Design review of a nanobody against an Apibacter DUF433 domain-containing protein

This site asks a binder to do two kinds of chemistry side by side. A loop on the target exposes backbone groups that need well-aligned hydrogen-bond partners, while the neighbouring helices present isoleucine, leucine, methionine and phenylalanine side chains that need nonpolar cover. The target is a DUF433 domain-containing protein from Apibacter, possibly a single domain of it, and the binder is a 126-residue nanobody. The structures and binding outcomes here are all computational estimates, and none has been measured.

Target sequence: MNIKIKEEYISTIIGYNGSALPLGKRNNEELIILAEIAHNSNSEMLKNFFEEFPSIEEIKEFKAQDFIQKVKNVRSTKKKSQS

Starting nanobody: QVQLVESGGGLVQAGGSLRLSCAASGRGRFPVAMGWFRQAPGKEREIVGAIILFEPGTYYADSVRGRVTISRDYAQNTVYLQMNSLKPEDTAVYYCAASINIGNIRLDDEDYYQYWGQGTQVTVSS

Here is the predicted structure of the unmutated complex.
Amino acid sequence: MNIKIKEEYISTIIGYNGSALPLGKRNNEELIILAEIAHNSNSEMLKNFFEEFPSIEEIKEFKAQDFIQKVKNVRSTKKKSQS
Amino acid sequence: QVQLVESGGGLVQAGGSLRLSCAASGRGRFPVAMGWFRQAPGKEREIVGAIILFEPGTYYADSVRGRVTISRDYAQNTVYLQMNSLKPEDTAVYYCAASINIGNIRLDDEDYYQYWGQGTQVTVSS
């Protein structure tokens, strides 16, 4: 899932998630937080920062895929089978 | 930086009305809330009212509630303070303030706001 900020806002600074980075310097997890704030507030202003504003379903799918990948990484540490 | 320019102050008779404007401009930083504060001679600066810019939400101090209305022009990033039924005790320098912090909004807290205008004088005569 590629979350992109409109070119005109990549240098825009809003304070959240403990920092005040330009939106173009925020990683996908941070941009998902902003998208969630935009959904929760139903804010057209915040939604307008995104080239393609992610739906609630797309956000949930991203989080689910990320969680599954993290669980797979933990479970790949089976250092020995049951003996 | 955020630059704030107030306008609309002046002399008005008691019972009258006045409309203040605050235009926010600047590069990089994006205001998400704006507020109006006032300071009368010899008194501490106090909140008058504030508005959230990205969703519905306003705050009014008890001393002015029912006499003031805050509104915004979303397209122009401008906030207005309409003051009605003005009293001599409303005489003060009125300051516009702005915050970029969307994660912890505290509209009535002076420390929530990072940017401040120079102020505009409102004088209410008897």
């Amino acid at each position: 899932m590629n979350i992109k900020i409109k070119e005109e806002y990549i240098s825009t600074i809003i304070g959240y998630n403990g920092s005040a980075l330009p939106l173009g310097k925020r990683n996908n997890e941070e941009l998902i937080i902003l998208a969630e704030i935009a959904h929760n507030s139903n804010s057209e202003m915040l939604k307008n920062f995104f080239e393609e504003f992610p739906s609630i379903e797309e956000i949930k799918e991203f989080k689910a895929q990320d969680f599954i990948q993290k669980v797979k990484n933990v479970r790949s540490t089976k250092k020995k089978s049951q003996s | 930086q955020v630059q704030l320019v107030e306008s609309g102050g002046g002399l008005v008779q008691a019972g009258g009305s006045l409309r203040l404007s605050c235009a926010a401009s600047g590069r990089g930083r994006f205001p998400v809330a704006m507020g109006w504060f006032r300071q009368a001679p010899g008194k501490e600066r106090e909140i008058v009212g504030a508005i959230i810019l990205f969703e519905p939400g306003t705050y009014y101090a008890d001393s002015v509630r029912g006499r003031v209305t805050i509104s915004r022009d979303y397209a122009q990033n401008t906030v207005y303070l309409q003051m009605n039924s003005l009293k001599p005790e409303d005489t003060a320098v009125y300051y516009c303030a702005a915050s970029i912090n969307i994660g912890n909004i505290r509209l009535d807290d002076e420390d929530y706001y990072q940017y401040w205008g120079q102020g505009t004088q409102v004088t209410v005569s008897s």

Residues are numbered sequentially along each chain, without an antibody numbering scheme. In the starting model, binder Gly28 and Phe30 in CDR1 hydrogen-bond backbone to backbone with target Ile13, and Ile100 and Ile102 in CDR3 do the same with target Gly15. Binder Phe30, Phe54 and Ile102 reach the target's helices. Each mutant is built on and compared with the template, meaning the best design so far.

Mutant 1. Changing Phe54 to Ser in CDR2 and Ile100 to Gln in CDR3 is expected to weaken the complex greatly. In the template, Phe54 lies against target Ser41, Met45 and Leu46, and Ile100 bonds to the backbone of target Gly15. The mutant has no reliable docked model. Both mutations replace a nonpolar side chain with a polar one, and their effects cannot be separated.

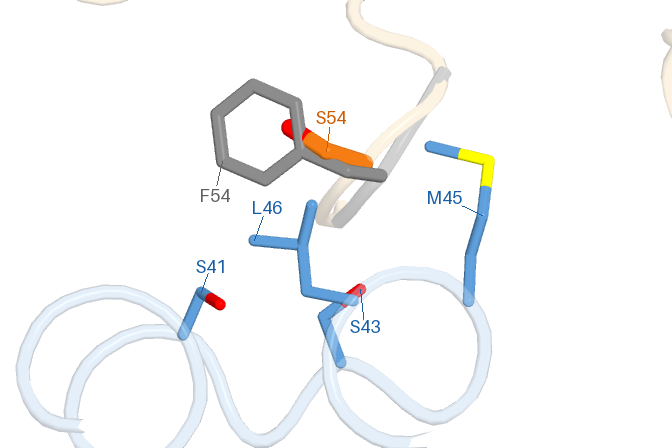
Phe54 to Ser, overlaid on the template's pose near target Ser41, Ser43, Met45 and Leu46, with the old side chain gray, the new one orange and target residues blue. Each close-up shows one of several predicted models, with close polar atoms joined by dashes; a bond that most other predictions lack is treated as absent in the text.

Mutant 2. With Asn101 to Asp in CDR3, the predicted grip on the target tightens sharply. Asn101 only grazes target Gly15, whereas Asp101 rests against Gly15, Tyr16 and Asn17 and hydrogen-bonds to the backbone of Asn17 and Gly18. The side chains are similar in size, so the likely advantage is the carboxylate, whose two oxygens can both accept bonds from backbone NH groups. Asp101 enters the template.

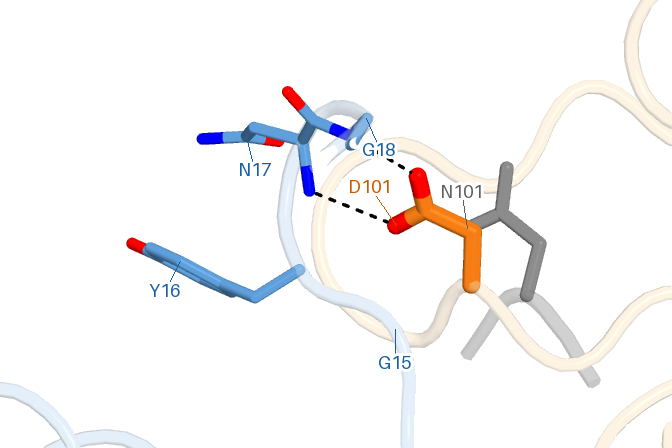
Asn101 to Asp beside target Gly15, Tyr16, Asn17 and Gly18.

Mutant 3. The binder with Ile100 to Thr is predicted to be a much weaker hit than the template. Ile100 bonds to target Gly15 through its backbone, which threonine could do equally well in principle, yet no dependable pose emerges. The isoleucine side chain may help to position this stretch of CDR3, and a branched shape alone seems insufficient.

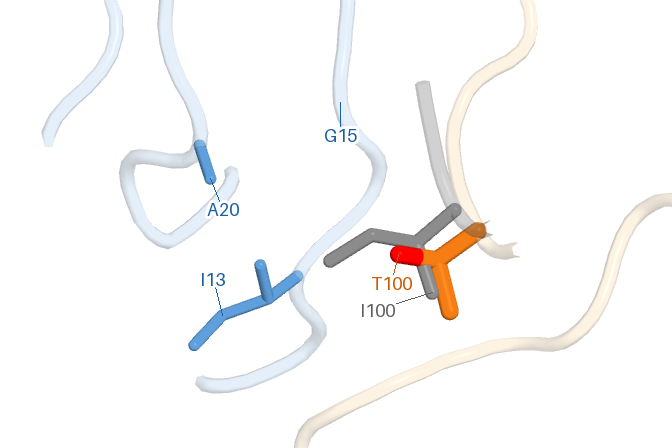
Ile100 to Thr with target Ile13, Gly15 and Ala20.

Mutant 4. With Asp109 to Ser in CDR3, the binder appears in the prediction to bind about as tightly as before. Neither residue makes a lasting contact with the target, so this negative charge seems to matter little to the interface. The template keeps Asp109.

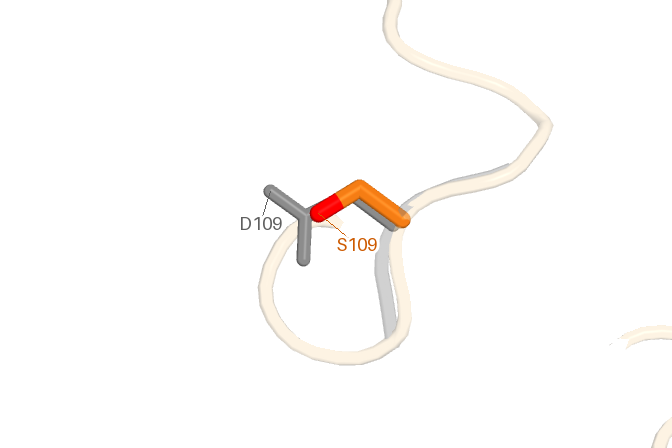
Asp109 to Ser, with no target residue close enough to draw.

Mutant 5. For Leu53 to Ser in CDR2, the computed effect on binding is strongly unfavorable. Leucine and serine each just brush target Met45, so the contacts do not explain the loss. One possibility is that Leu53 supports the loop that presents its neighbour, Phe54.

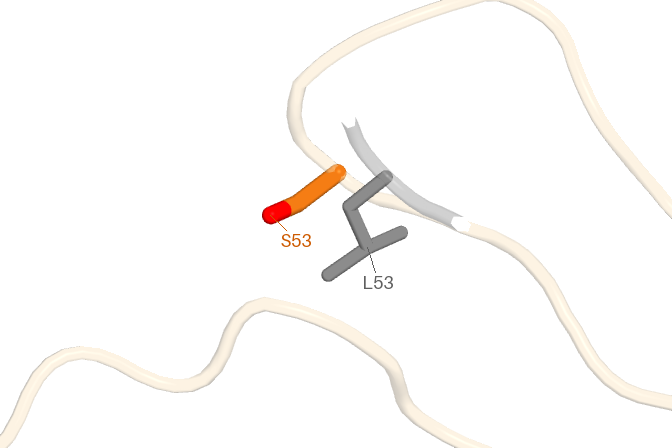
Leu53 to Ser, with no target residue near enough to appear.

Mutant 6. Introducing Ile100 to Val and Ile102 to Leu greatly lowers the predicted affinity. In the template both residues bond to the backbone of target Gly15, and Ile102 also fits against target Ile14, Ile37 and Leu46. The mutant cannot be placed with confidence. Both mutations preserve nonpolar character, which suggests that shape matters at one or both positions.

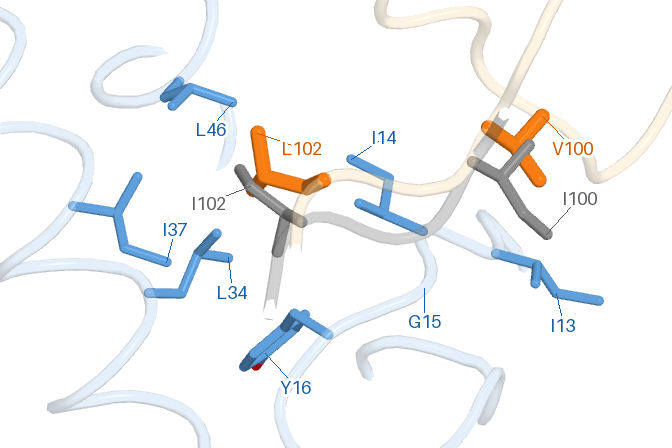
Ile100 to Val and Ile102 to Leu among target Ile13, Ile14, Gly15, Ile37 and Leu46.

Mutant 7. Pairing Ile100 to Leu with Ile102 to Leu is expected to weaken the complex severely. Again no trustworthy pose replaces the template's bonds to target Gly15 and its packing at Ile102. Leucine has the same volume as isoleucine but branches one carbon farther out, so preserving bulk is apparently not enough. Leu102 is shared with mutant 6, but neither mutant isolates it.

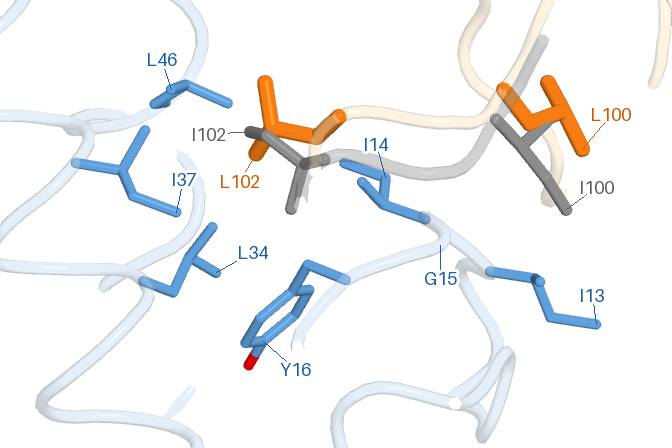
Ile100 to Leu and Ile102 to Leu among target Ile13, Ile14, Gly15, Ile37 and Leu46.

Mutant 8. With Gly28 to His in CDR1 and Gly57 to Lys in CDR2, the modelled grip tightens. His28 retains the backbone bond to target Ile13, position 57 has no stable target contact before or after, and binder Phe54 gains packing against target Ser43. Replacing glycines may make either loop less flexible, but the contacts do not show which mutation helps. Both join the template.

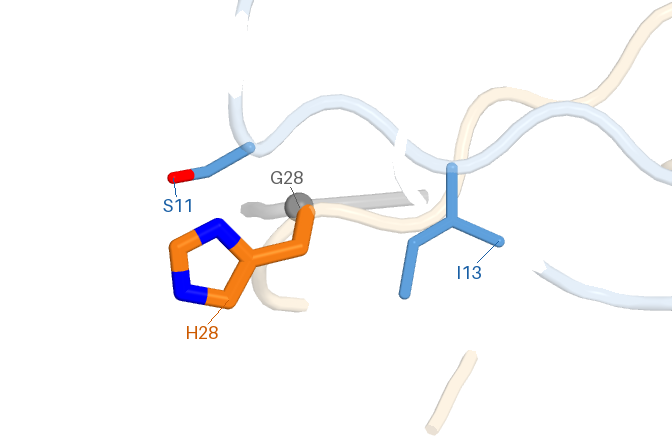
Gly28 to His near target Ser11 and Ile13.

Mutant 9. The binder with Arg29 to Phe in CDR1 is a weaker predicted hit than the template. Arg29 lies against target Ile13, while Phe29 finds no consistent contact. Binder Phe30 also loses its backbone bond to Ile13 and its packing on target Ile14, and Ile100 loses packing on target Gly15. Arginine's flexible chain probably fits along Ile13 in a way that a rigid ring cannot.

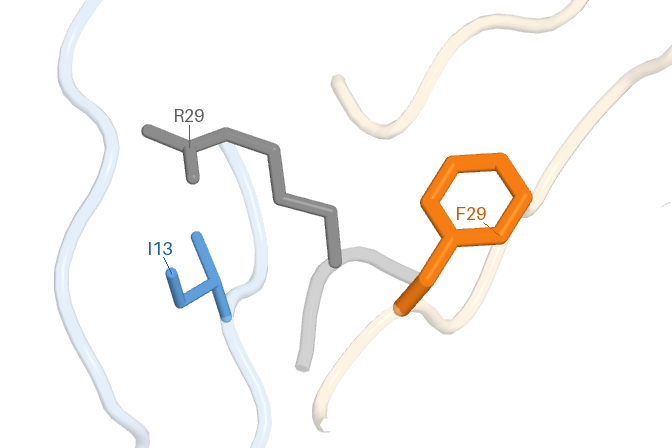
Arg29 to Phe next to target Ile13.

Mutant 10. With Asp101 to Gln and Gly103 to Phe in CDR3, the binder is predicted to bind less tightly. Gln101 lacks the hydrogen bonds to target Asn17 and Gly18, and Phe103 only skims target Gly15 and Tyr16, much as glycine does. Binder Ile102 gains contact with Tyr16, while Ile100 loses packing on Gly15. Losing the short carboxylate is a plausible cause, consistent with mutant 2, although Phe103 may contribute.

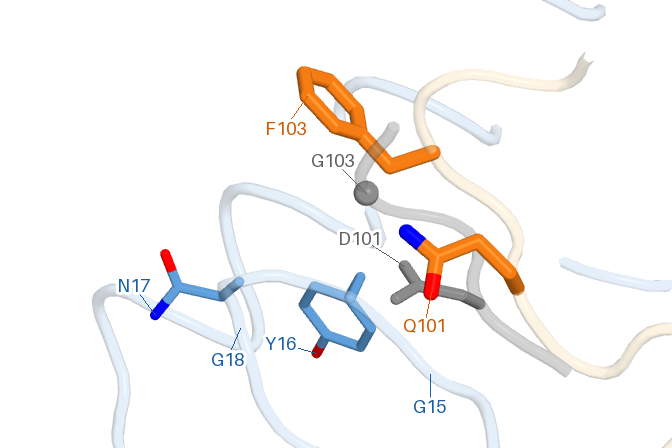
Asp101 to Gln and Gly103 to Phe along target Gly15, Tyr16, Asn17 and Gly18.

Mutant 11. For Arg29 to Trp combined with Ile102 to Leu, the computed verdict is strongly unfavorable. Trp29 makes only glancing contact with target Thr12 and Ile13, in place of arginine's packing. Leu102 keeps isoleucine's contacts, but its neighbour Asp101 loses packing on target Gly15 and Tyr16 and its bond to Asn17. Either mutation could be responsible, since a ring at 29 and leucine at 102 both appear in earlier mutants with weaker predicted binding.

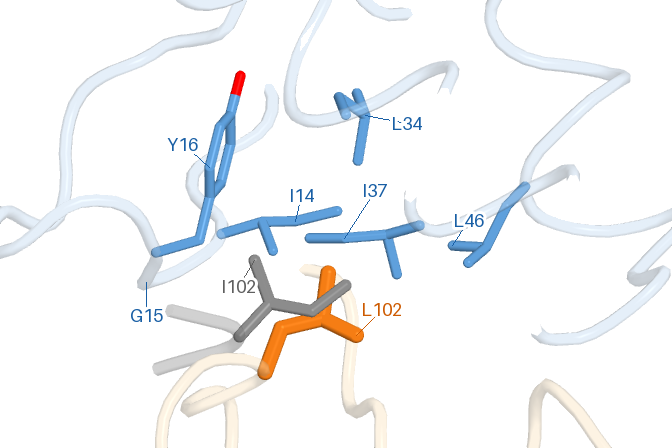
Ile102 to Leu with target Ile14, Gly15, Ile37 and Leu46.

Mutant 12. Introducing Phe54 to Leu lowers the predicted affinity steeply. Phe54 spans target Ile37, Ser41, Ser43 and Leu46 and makes a backbone hydrogen bond to Ser43. Leu54 keeps only the contact with Leu46. This patch seems to need the reach and flat face of a ring as well as nonpolar character.

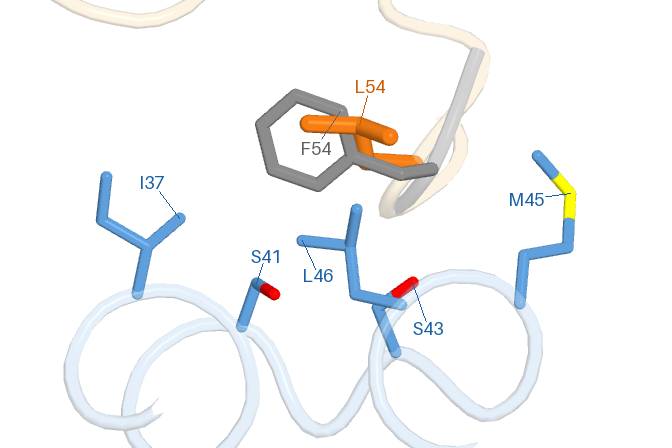
Phe54 to Leu facing target Ile37, Ser41, Ser43, Met45 and Leu46.

Mutant 13. Phe54 to Trp is expected to weaken the complex. Trp54 preserves the bond to target Ser43 and the packing on Ile37, Ser41 and Leu46, and exchanges packing on Ser43 for Met45. That retained coverage may be why the penalty is smaller than for leucine. The contacts do not clearly account for the loss itself, though the larger ring may fit less comfortably.

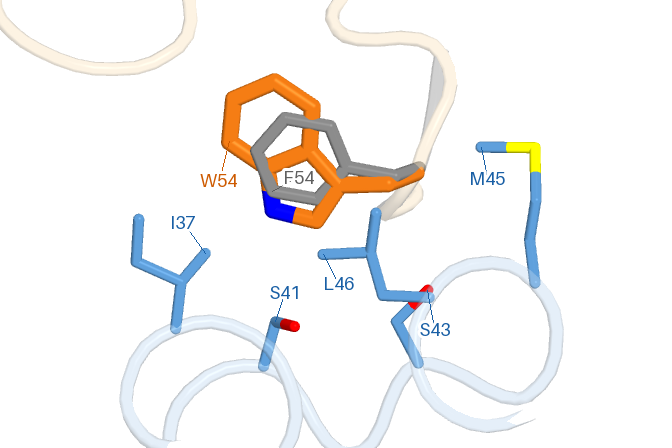
Phe54 to Trp facing target Ile37, Ser41, Ser43, Met45 and Leu46.

Mutant 14. With Gly103 to Leu, the predicted grip tightens. Gly103 merely brushes target Gly15, Tyr16 and Asn17, whereas Leu103 settles against Tyr16, a contact that binder Asp101 gives up. A nonpolar side chain is probably the better partner for the tyrosine ring. Bulk alone may not suffice, since Phe103 makes no such packing in mutant 10. Leu103 is carried forward.

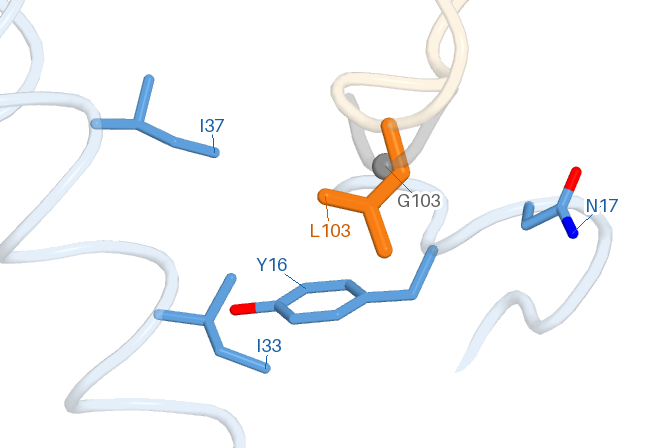
Gly103 to Leu near target Tyr16, Asn17, Ile33 and Ile37.

Mutant 15. The binder with Glu55 to Asp in CDR2 and Ile102 to Asp is predicted to be a far weaker hit. In the template, Glu55 touches target Ser41 and Ile102 sits against target Ile14, Ile37 and Leu46, but the mutant has no reliable pose. Burying a charge among those nonpolar residues is the likelier problem, though the shortening at 55 is not tested separately.

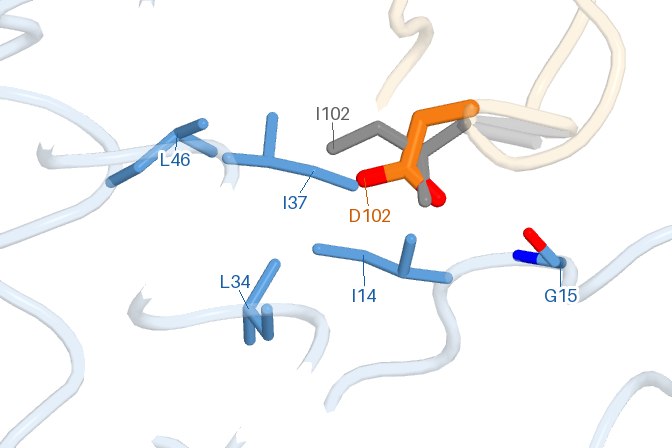
Ile102 to Asp, overlaid on the template's pose near target Ile14, Gly15, Ile37 and Leu46.

Mutant 16. With Ile100 to Arg, the binder appears to bind far less tightly in the model. Ile100 both packs against target Gly15 and bonds to its backbone, and with arginine the placement of the binder becomes uncertain. A long, charged side chain may be hard to accommodate where the two backbones meet.

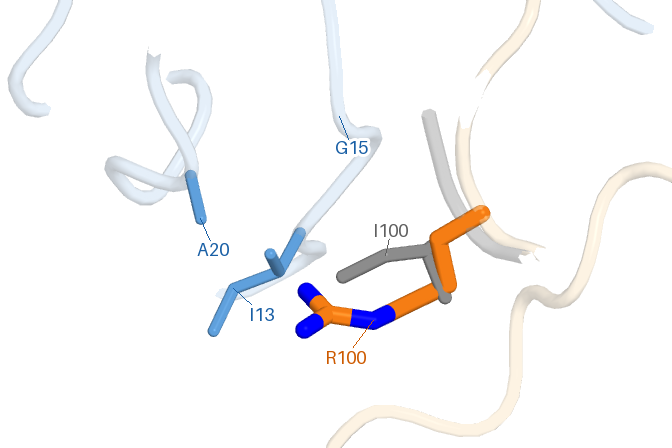
Ile100 to Arg with target Ile13, Gly15 and Ala20.

Mutant 17. For Phe54 to His together with Ile102 to Phe, the predicted effect is strongly unfavorable. Both original residues pack against target Ile37 and Leu46, and the mutant yields no credible pose. Histidine brings polarity to that surface and phenylalanine adds bulk, and either could spoil the fit.

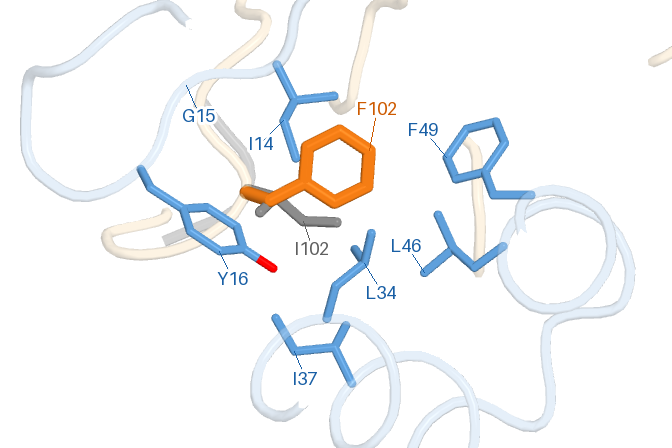
Ile102 to Phe among target Ile14, Gly15, Ile37, Leu46 and Phe49.

Mutant 18. Introducing Asn104 to Tyr in CDR3 leaves the predicted affinity about the same. Tyr104 lies against target Asn17, which asparagine only grazes, and binder Asp101 regains contact with target Tyr16. The added contact, probably at the rim of the site, brings no clear benefit, and the template keeps Asn104.

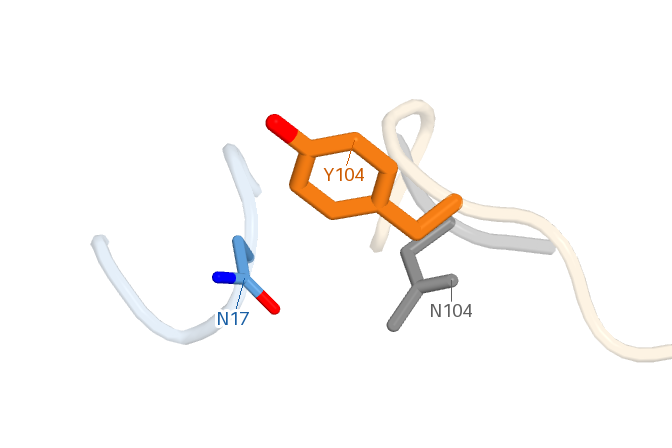
Asn104 to Tyr beside target Asn17.

Mutant 19. Ile100 to Ser is expected to weaken the complex. Ser100 keeps the backbone bond to target Gly15 but loses the packing there, while binder Asp101 picks up contact with target Tyr16. The lost packing may account for the decline. The contacts do not explain why serine costs less than threonine, and the two are compared with different templates.

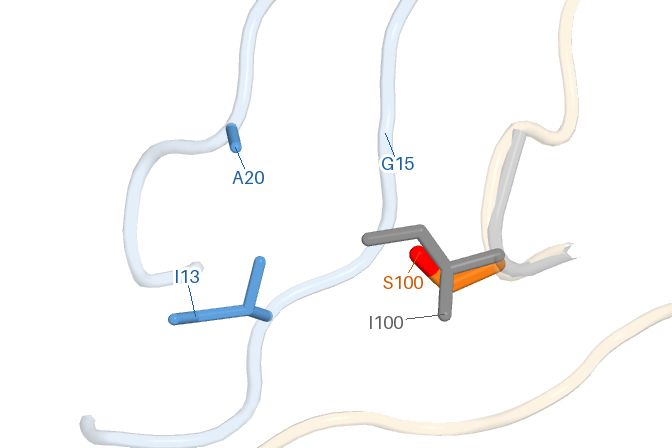
Ile100 to Ser with target Ile13, Gly15 and Ala20.

The best design overall is mutant 14, which carries Gly28 to His, Gly57 to Lys, Asn101 to Asp and Gly103 to Leu. It is predicted to bind far better than the starting nanobody, and its interface is modelled with confidence.

Final nanobody: QVQLVESGGGLVQAGGSLRLSCAASGRHRFPVAMGWFRQAPGKEREIVGAIILFEPKTYYADSVRGRVTISRDYAQNTVYLQMNSLKPEDTAVYYCAASIDILNIRLDDEDYYQYWGQGTQVTVSS

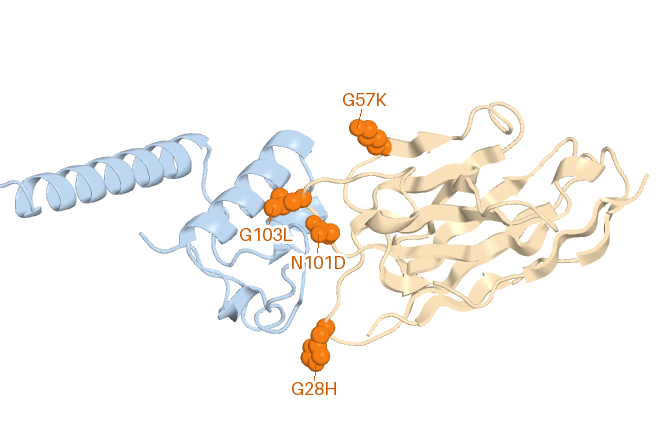
The whole final complex, with the target pale blue, the binder pale orange and the side chains that differ from the start shown as orange spheres.

Along the target's loop, the predictions favor a precisely arranged CDR3. Binder Ile100 and Ile102 pair with the backbone of target Gly15, and Ile102 also packs against target Ile14, Ile37 and Leu46. Every mutant that replaces either isoleucine fares worse, although position 102 is never changed alone. Between them, position 101 favors aspartate, a short acceptor for the backbone of target Asn17 and Gly18. Position 103 favors leucine against target Tyr16.

On the helices, the predictions favor phenylalanine at binder position 54, covering target Ile37, Ser41, Ser43 and Leu46, with Leu53 kept beside it. In CDR1, His28 and Arg29 lie against target Ile13, and His28 and Phe30 bond to its backbone. Phe30, which is never mutated, also covers target Thr12, Met45 and Phe49. His28 and Lys57 are supported only as a pair.

The predictions argue against aromatic rings at binder position 29, smaller or larger substitutes for Phe54, a neutral amide at 101, and even conservative replacement of the two CDR3 isoleucines. Positions 104 and 109 each tolerate the one mutation tried, without gain. The designs that fare best preserve the nonpolar fit and backbone pairing, and add well-matched contacts right beside them.